# Editing a minibinder against a Rieske 2Fe-2S domain

A tryptophan set among histidine-bearing loops marked the binding site on the target, a Rieske 2Fe-2S domain-containing protein from Planctomycetota. The binder was an 82-residue minibinder with three helices.

Target sequence: MSRHLIAHADEFPPGSGRELTVGDRVIALFRIGDEFYAMDGICPHAGGPLGQGYVSGSRVTCPWHGWQFDVKTGRHCLTPNIVHETFPVILEDGDVYVELP

Starting binder: DYPMASKEEQIRELKEELRLFREGIGKKIFKEMDEFVEKMKKNGEPPLVIEIYKKRFKEYREHSKEFKRMLEKMLKDLEEDQ

The predicted pose of the binder on its target:
Amino acid sequence: MSRHLIAHADEFPPGSGRELTVGDRVIALFRIGDEFYAMDGICPHAGGPLGQGYVSGSRVTCPWHGWQFDVKTGRHCLTPNIVHETFPVILEDGDVYVELP
Amino acid sequence: DYPMASKEEQIRELKEELRLFREGIGKKIFKEMDEFVEKMKKNGEPPLVIEIYKKRFKEYREHSKEFKRMLEKMLKDLEEDQ
């Protein structure tokens, strides 16, 4: 696992998501309240950009075909056997880091 | 954590997704992928980001039948559990 600085908390609105690129990965980072969650940013359905999706509560809706995921667990909300990859997020002194393999 | 959808809701969603596969939605999805790549190029997205998406789109095209079979198995398992 390697740690990567990907955002600063004071520039990231609560209830929002953002697409970020770290190394050879597209990451979707979400802020829910004061907590941050990271997922693989490319929807497993058809490759839609999850970091550009619609955030409501702890769910993101892919803007392409409307698949919804719990951002905390990566689980598809209707078909929970579909689990999208998530990554640990660390918040230190206002800096947001993601841990990637 | 959101509550899981009911078994009936899951079955309905899987049936609808499989119906779209049968109606040729895959060709529309491939067109959407191509259009998204062109949009990223037009918007000046870094070549690395574009290549990451292109690789994932290639994987989808190559494994779309396997994805369909996975959905079919999930539906069968849910219906047999009734």

All structures and effects on binding were computed, and none was measured. Each design was compared with its parent, the best design up to that point. Edited positions belong to the binder.

## Design 1: E17N, R56Y, F67G

These edits were predicted to be a large setback. In the parent, E17 hydrogen-bonded to target H45, R56 formed a salt bridge with target D40, and both E17 and F67 lay against target W67. The variant could not be placed reliably, so losing the charges or the aromatic ring remained only possible explanations.

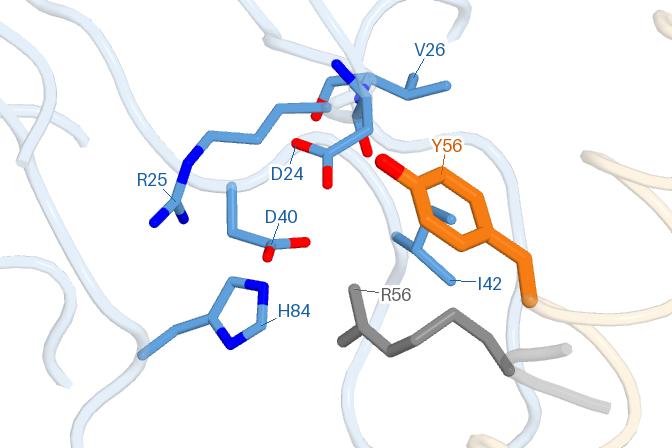
R56Y overlaid on the parent's pose near target D40 and I42, with the old side chain gray, the new one orange and target residues blue. In every panel, a dashed line is a polar contact in that particular model; the text follows the consensus of the predictions, so the two can differ.

## Design 2: Y2D, I29N, M74A

This combination severely compromised predicted affinity. Y2 had rested on target R59, I29 on target A46, and M74 on target T79, N81 and I82. Each replacement was smaller or more polar, plausibly reducing nonpolar packing, but no dependable complex emerged.

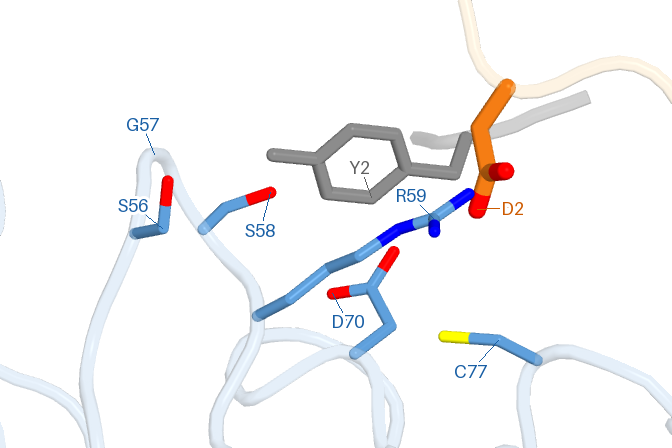
Y2D overlaid on the parent's pose near target R59, D70 and C77.

## Design 3: E17M

With E17M in helix 1, predicted affinity fell. Methionine still reached target W67 and met target H76, but the hydrogen bond and packing with target H45 disappeared, as did the contact of binder I29 with target A46. Nonpolar contact apparently could not replace a carboxylate beside the histidine.

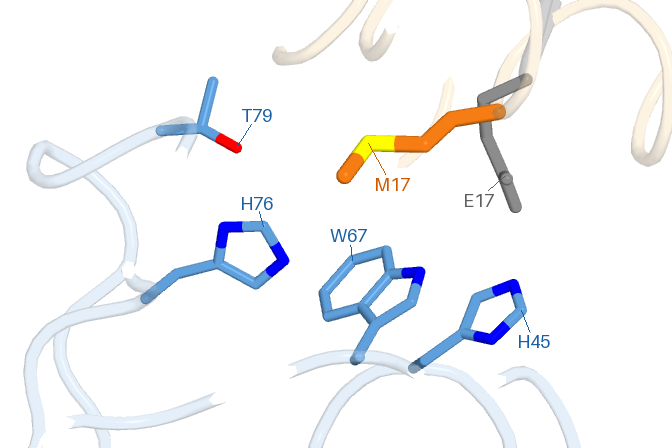
E17M with target H45, W67, H76 and T79.

## Design 4: I29M, V49Q, I52H

The computed verdict was a badly impaired binder. In helix 3, V49 had covered target T21, and I52 target D24, R25 and V26, while I29 in helix 2 met target A46. Compact branched side chains may suit these surfaces, although the variant's position was too uncertain to tell.

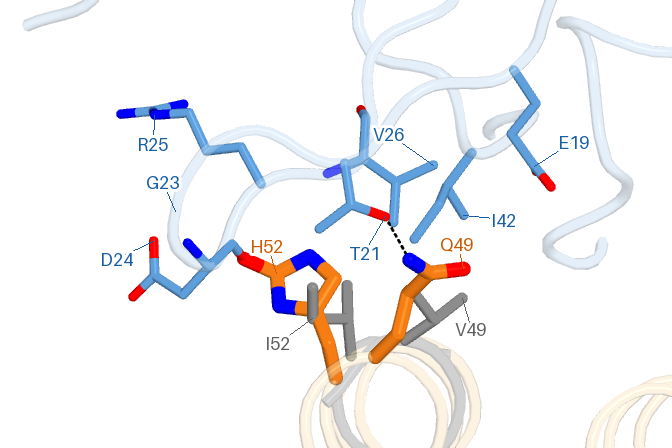
I52H and V49Q near target T21, D24, R25 and V26.

## Design 5: M4Y, E32K, F67L

These edits amounted to a steep downgrade in predicted binding. M4 had contacted target P80, F67 target W67, and E32 had hydrogen-bonded to target H65. Lysine reversed a charge and leucine removed a ring, but without a credible pose neither could be singled out.

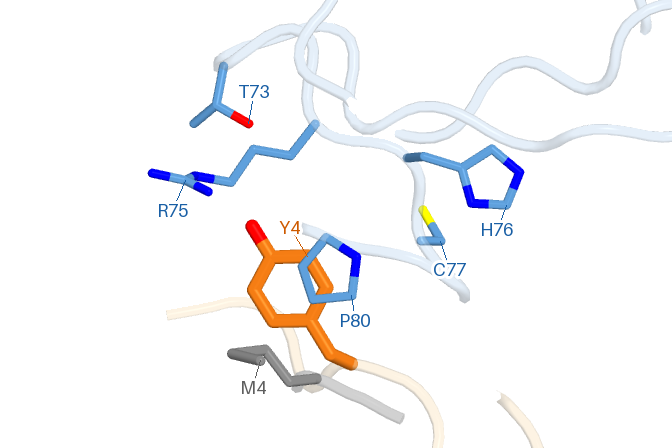
M4Y near target H76, C77 and P80.

## Design 6: I52M

I52M looked like a long step backward in the predictions. Although methionine is also hydrophobic, the binder no longer settled convincingly on the target. This lone edit suggested that the branched shape of isoleucine mattered against target D24, R25 and V26.

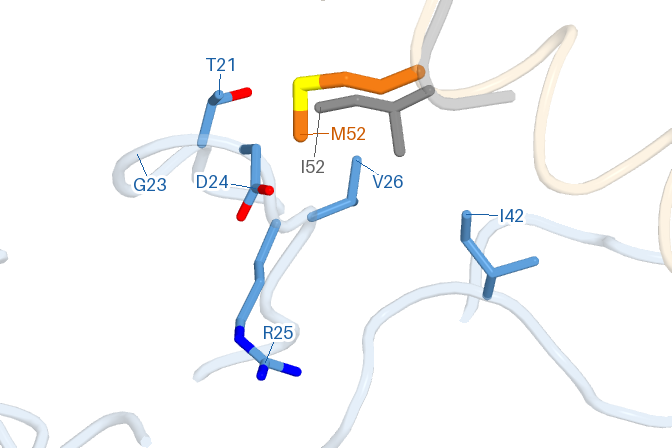
I52M near target D24, R25 and V26.

## Design 7: Q10M

Q10M was predicted to be a large improvement and was carried forward. Both side chains lay against target L78, a leucine that plausibly preferred methionine to an amide. The pose also shifted, so the gain may not have been local. Binder Y2 packed on target Y54 instead of R59, M4 reached target R59, and the P3 backbone hydrogen-bonded to target Q68. Binder A5 and E13 left target L78.

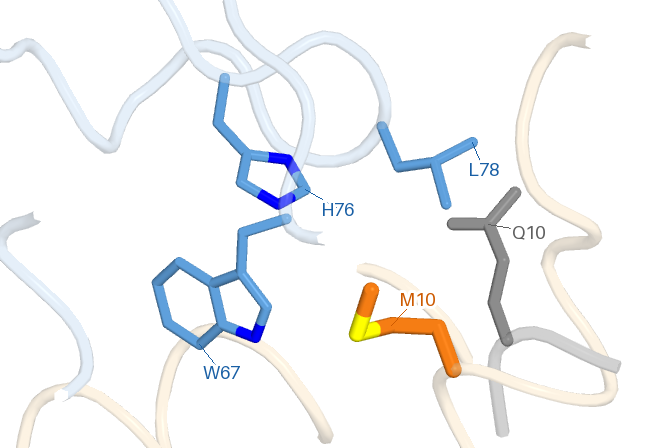
Q10M near target W67, H76 and L78, with the old binder overlaid on the new pose.

## Design 8: Y2H, E32N, F57T

These edits sharply reduced predicted affinity and left the binding mode unresolved. Y2 had lain against target Y54 and T61, E32 had bonded to target H65, and F57 had covered target G47 and W64. Threonine was perhaps too small to fill the space beside that glycine.

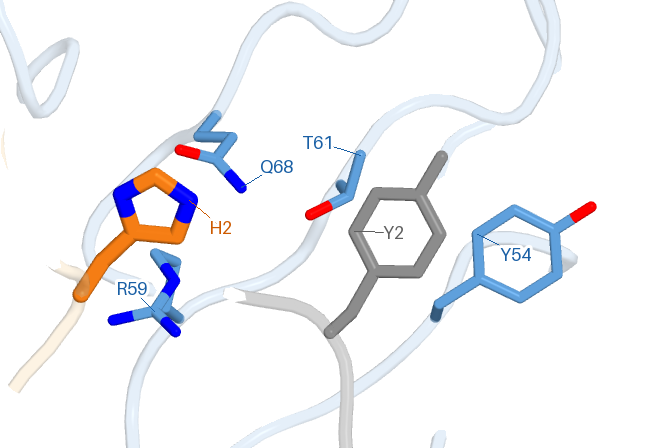
Y2H overlaid on the parent's pose near target Y54, R59 and T61.

## Design 9: M74I

When M74I was introduced into helix 3, modelled affinity dropped steeply. Methionine had spanned target W67, H76, T79 and I82, whereas isoleucine kept only W67 and I82. Contacts near the binder's N-terminus also rearranged. Branching, apparently useful at position 52, seemed here to cost the reach of a flexible chain.

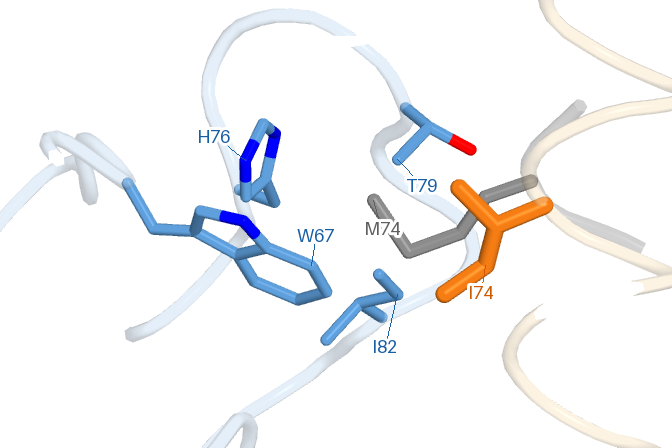
M74I with target W67, H76, T79 and I82.

## Design 10: E32D, F36L, D77E

The prediction for this variant was a much weaker binder. The shorter D32 lost the hydrogen bond to target H65, and L36 retained target W64 but not P49. E77 gained a hydrogen bond to target N81 and contact with target T79, which apparently did not offset the losses in helix 2.

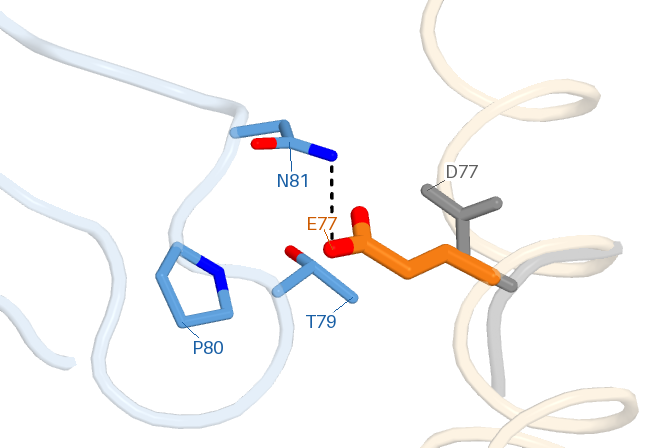
D77E with target T79, P80 and N81.

## Design 11: A5K, E32D, Y53M

This set was a major downgrade to computed binding. K5 added a hydrogen bond to the backbone of target H65, but D32 only grazed that histidine. M53 kept target I42 while losing V26 and the hydrogen bond to target E19. Tyrosine probably suited this mixed surface by supplying both a ring and a hydroxyl.

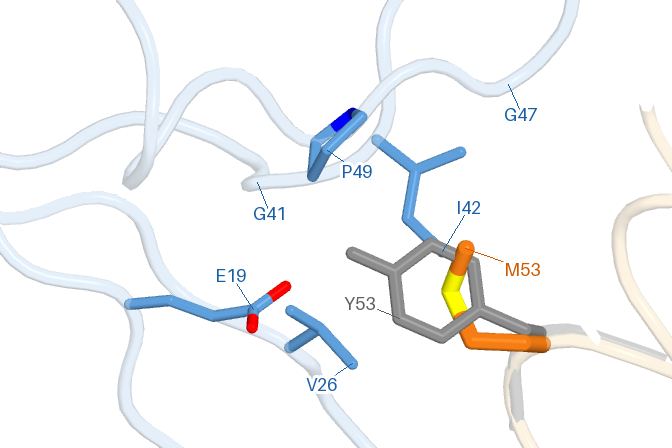
Y53M with target E19, V26 and I42.

## Design 12: I29P, E32Q, R56P

These edits appeared to be a large step backward in predicted binding, with no reliable placement. I29 had met target A46, E32 target H65, and R56 target D40. Prolines within helices 2 and 3 could have distorted the backbone, besides removing the salt bridge at position 56.

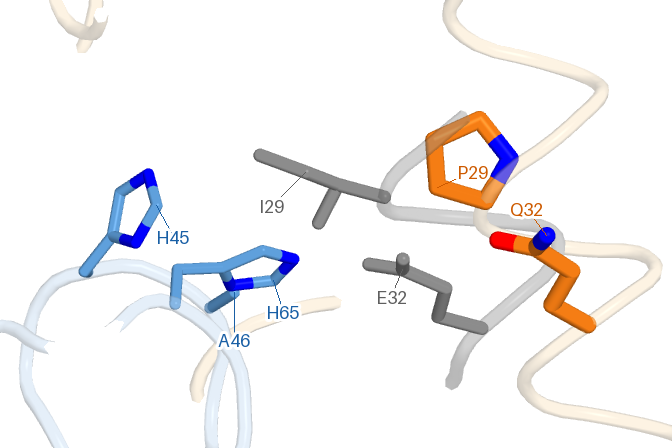
I29P and E32Q overlaid on the parent's pose near target H45, A46 and H65.

## Design 13: Y53I, R56T, M74Y

This trio was likely a severe setback for predicted binding. It removed the groups that had bonded to target E19 and D40, and put a rigid ring where methionine had fitted among target W67, H76, T79 and I82. The modelled complex was too uncertain to separate these effects.

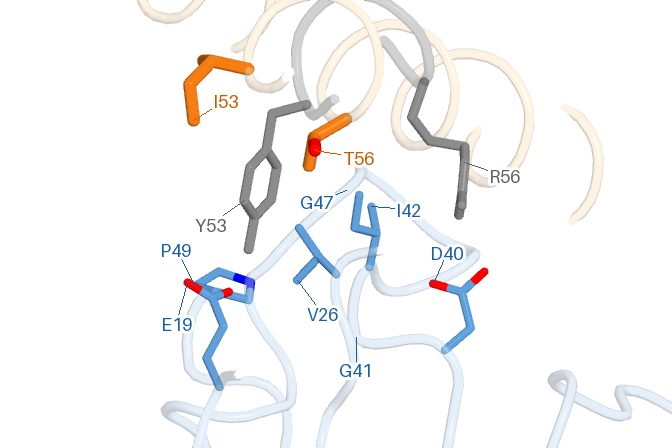
Y53I and R56T overlaid on the parent's pose near target E19, D40 and I42.

## Design 14: A5P, M10N, E13F

These edits boosted predicted affinity, and the variant became the parent. A5 had made a backbone hydrogen bond to target Q68, whereas P5 nestled against target C77, L78 and P80. Position 10 exchanged packing on target L78 for a hydrogen bond to target T79. E13 had lacked a stable partner, but F13 contacted target W67, H76, L78 and T79.

Binder Y2 and P3 lost their backbone bonds to target R59 and Q68. With P5 and F13 covering the leucine, position 10 may have been freed for a polar role, though no edit was tested alone.

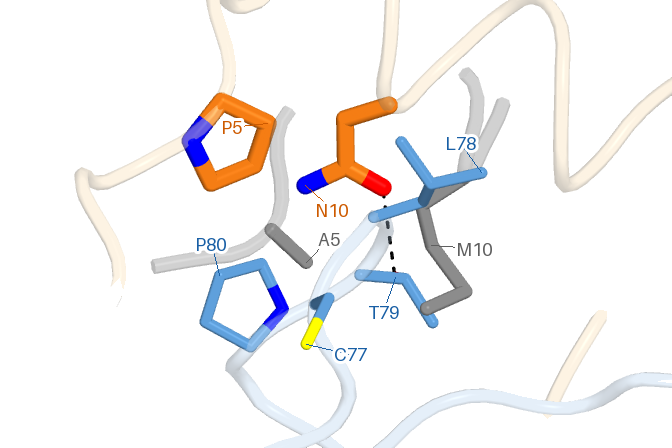
M10N and A5P near target C77, L78, T79 and P80, with the old binder overlaid on the new pose.

## Design 15: N10Y, F13E, E32A

With these edits, expected affinity fell sharply and no trustworthy pose remained. They removed the amide bonded to target T79, the ring beside target W67 and the carboxylate bonded to target H65. Any of these losses could have contributed.

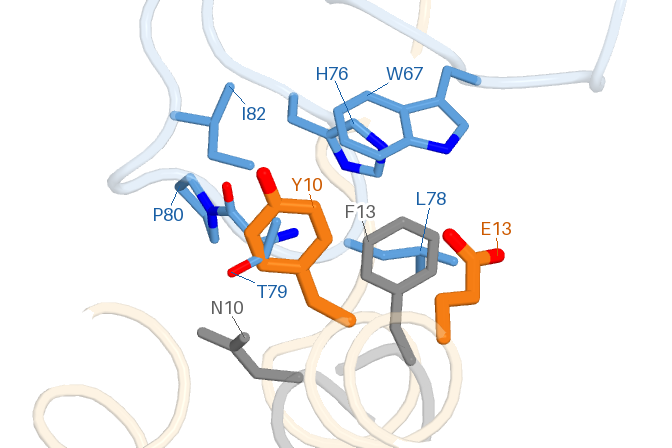
N10Y and F13E overlaid on the parent's pose near target W67, H76, L78 and T79.

## Design 16: D1Q, F13Q, L48Q

This variant was computed to be a greatly impaired binder. Q1 lost the salt bridge to target K72, Q13 merely brushed target H65, and position 48 lost an already marginal contact. The pose shifted, drawing binder M4 and P5 from target P80 and from target C77 and L78, respectively. This was consistent with D1 or F13 anchoring the N-terminal region.

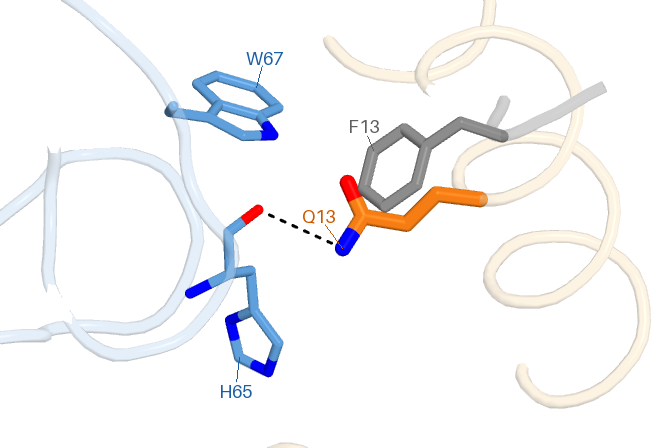
F13Q near target H65 and W67, with the old binder overlaid on the new pose.

## Design 17: E17Q, F67I, M70L

These edits represented a heavy downgrade in predicted binding. E17 had hydrogen-bonded to target W67, F67 had lain against target H45 and W67, and M70 against target I82. The substitutions were chemically modest, yet the binder found no convincing position, suggesting a need for charge or precise shape here.

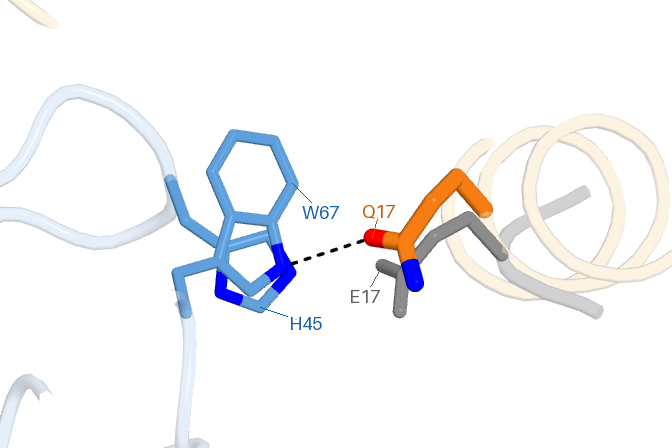
E17Q near target H45 and W67.

## Design 18: L48V, Y53N, Y60E

This mutant looked far worse in the predictions, and its interface could not be defined. L48 had been peripheral, but Y53 had engaged target E19, V26 and I42, and Y60 target H45 and A46. Loss of the aromatic rings was the more plausible cause.

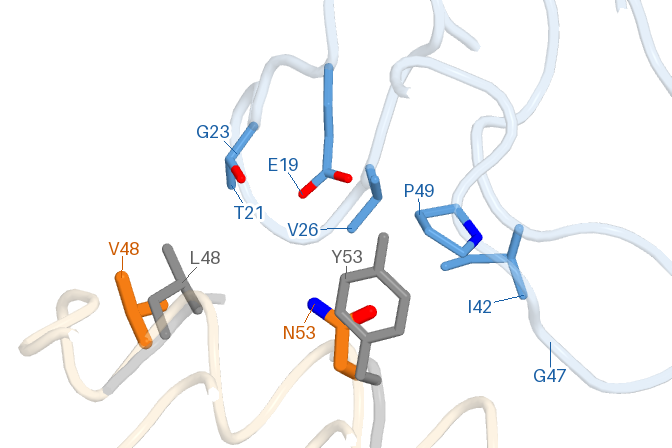
Y53N and L48V near target E19, T21, V26 and I42.

## Design 19: Y2V, E23N, I25L

These edits were predicted to be an improvement and were kept. V2 preserved packing on target R59, D70 and C77 without the tyrosine's hydrogen bonds. Position 23 stayed clear of the target, and L25 newly grazed target H45 and H65. Binder E17 regained target H45 and M74 reached target T79, while M33 left target A46. These small changes did not clearly explain the gain.

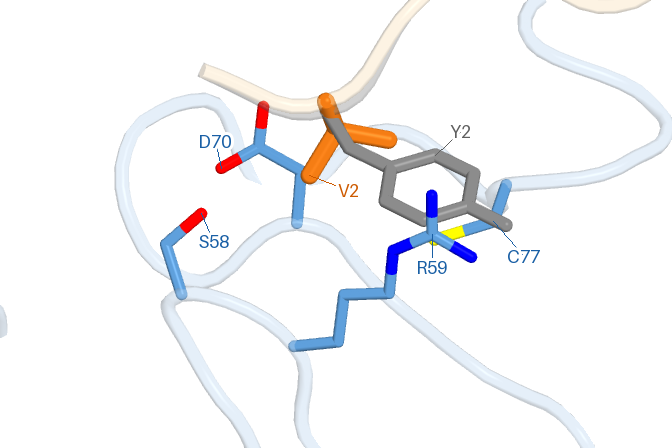
Y2V with target S58, R59, D70 and C77.

## Final design

Design 19 was the best overall, with a confidently modelled interface and predicted binding far better than at the start. It carried Y2V, A5P, Q10N (by way of methionine), E13F, E23N and I25L.

Final sequence: DVPMPSKEENIRFLKEELRLFRNGLGKKIFKEMDEFVEKMKKNGEPPLVIEIYKKRFKEYREHSKEFKRMLEKMLKDLEEDQ

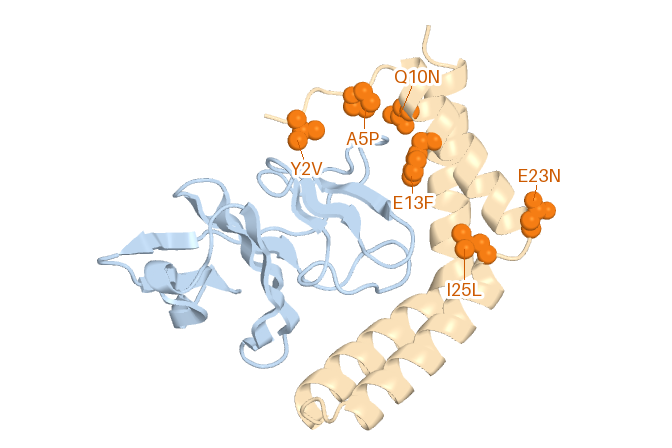
The final complex, with the target pale blue, the binder pale orange and side chains differing from the start as orange spheres.

## What the predictions favored

Around target W67 and the H76–I82 loop, the predictions favored the binder's aromatic F13 and F67, compact P5, hydrogen-bonding N10 and flexible M74. They favored glutamates at binder positions 17 and 32, facing target H45 and H65. Across the rest of the site, the preferred binder kept branched I52 against target D24–V26, Y53 bonded to target E19, R56 paired with target D40, and the rings of F36, F57 and Y60 over the target's C43–P49 loop and W64.

Single edits argued most directly against methionine at 17 or 52 and isoleucine at 74. Combined edits suggested, less specifically, avoiding a shortened or neutralized E32, loss of the aromatics at 13, 36, 53, 57, 60 and 67, and prolines within the helices. Every predicted gain came from editing the binder's first 25 residues while preserving the interface side chains of helix 3.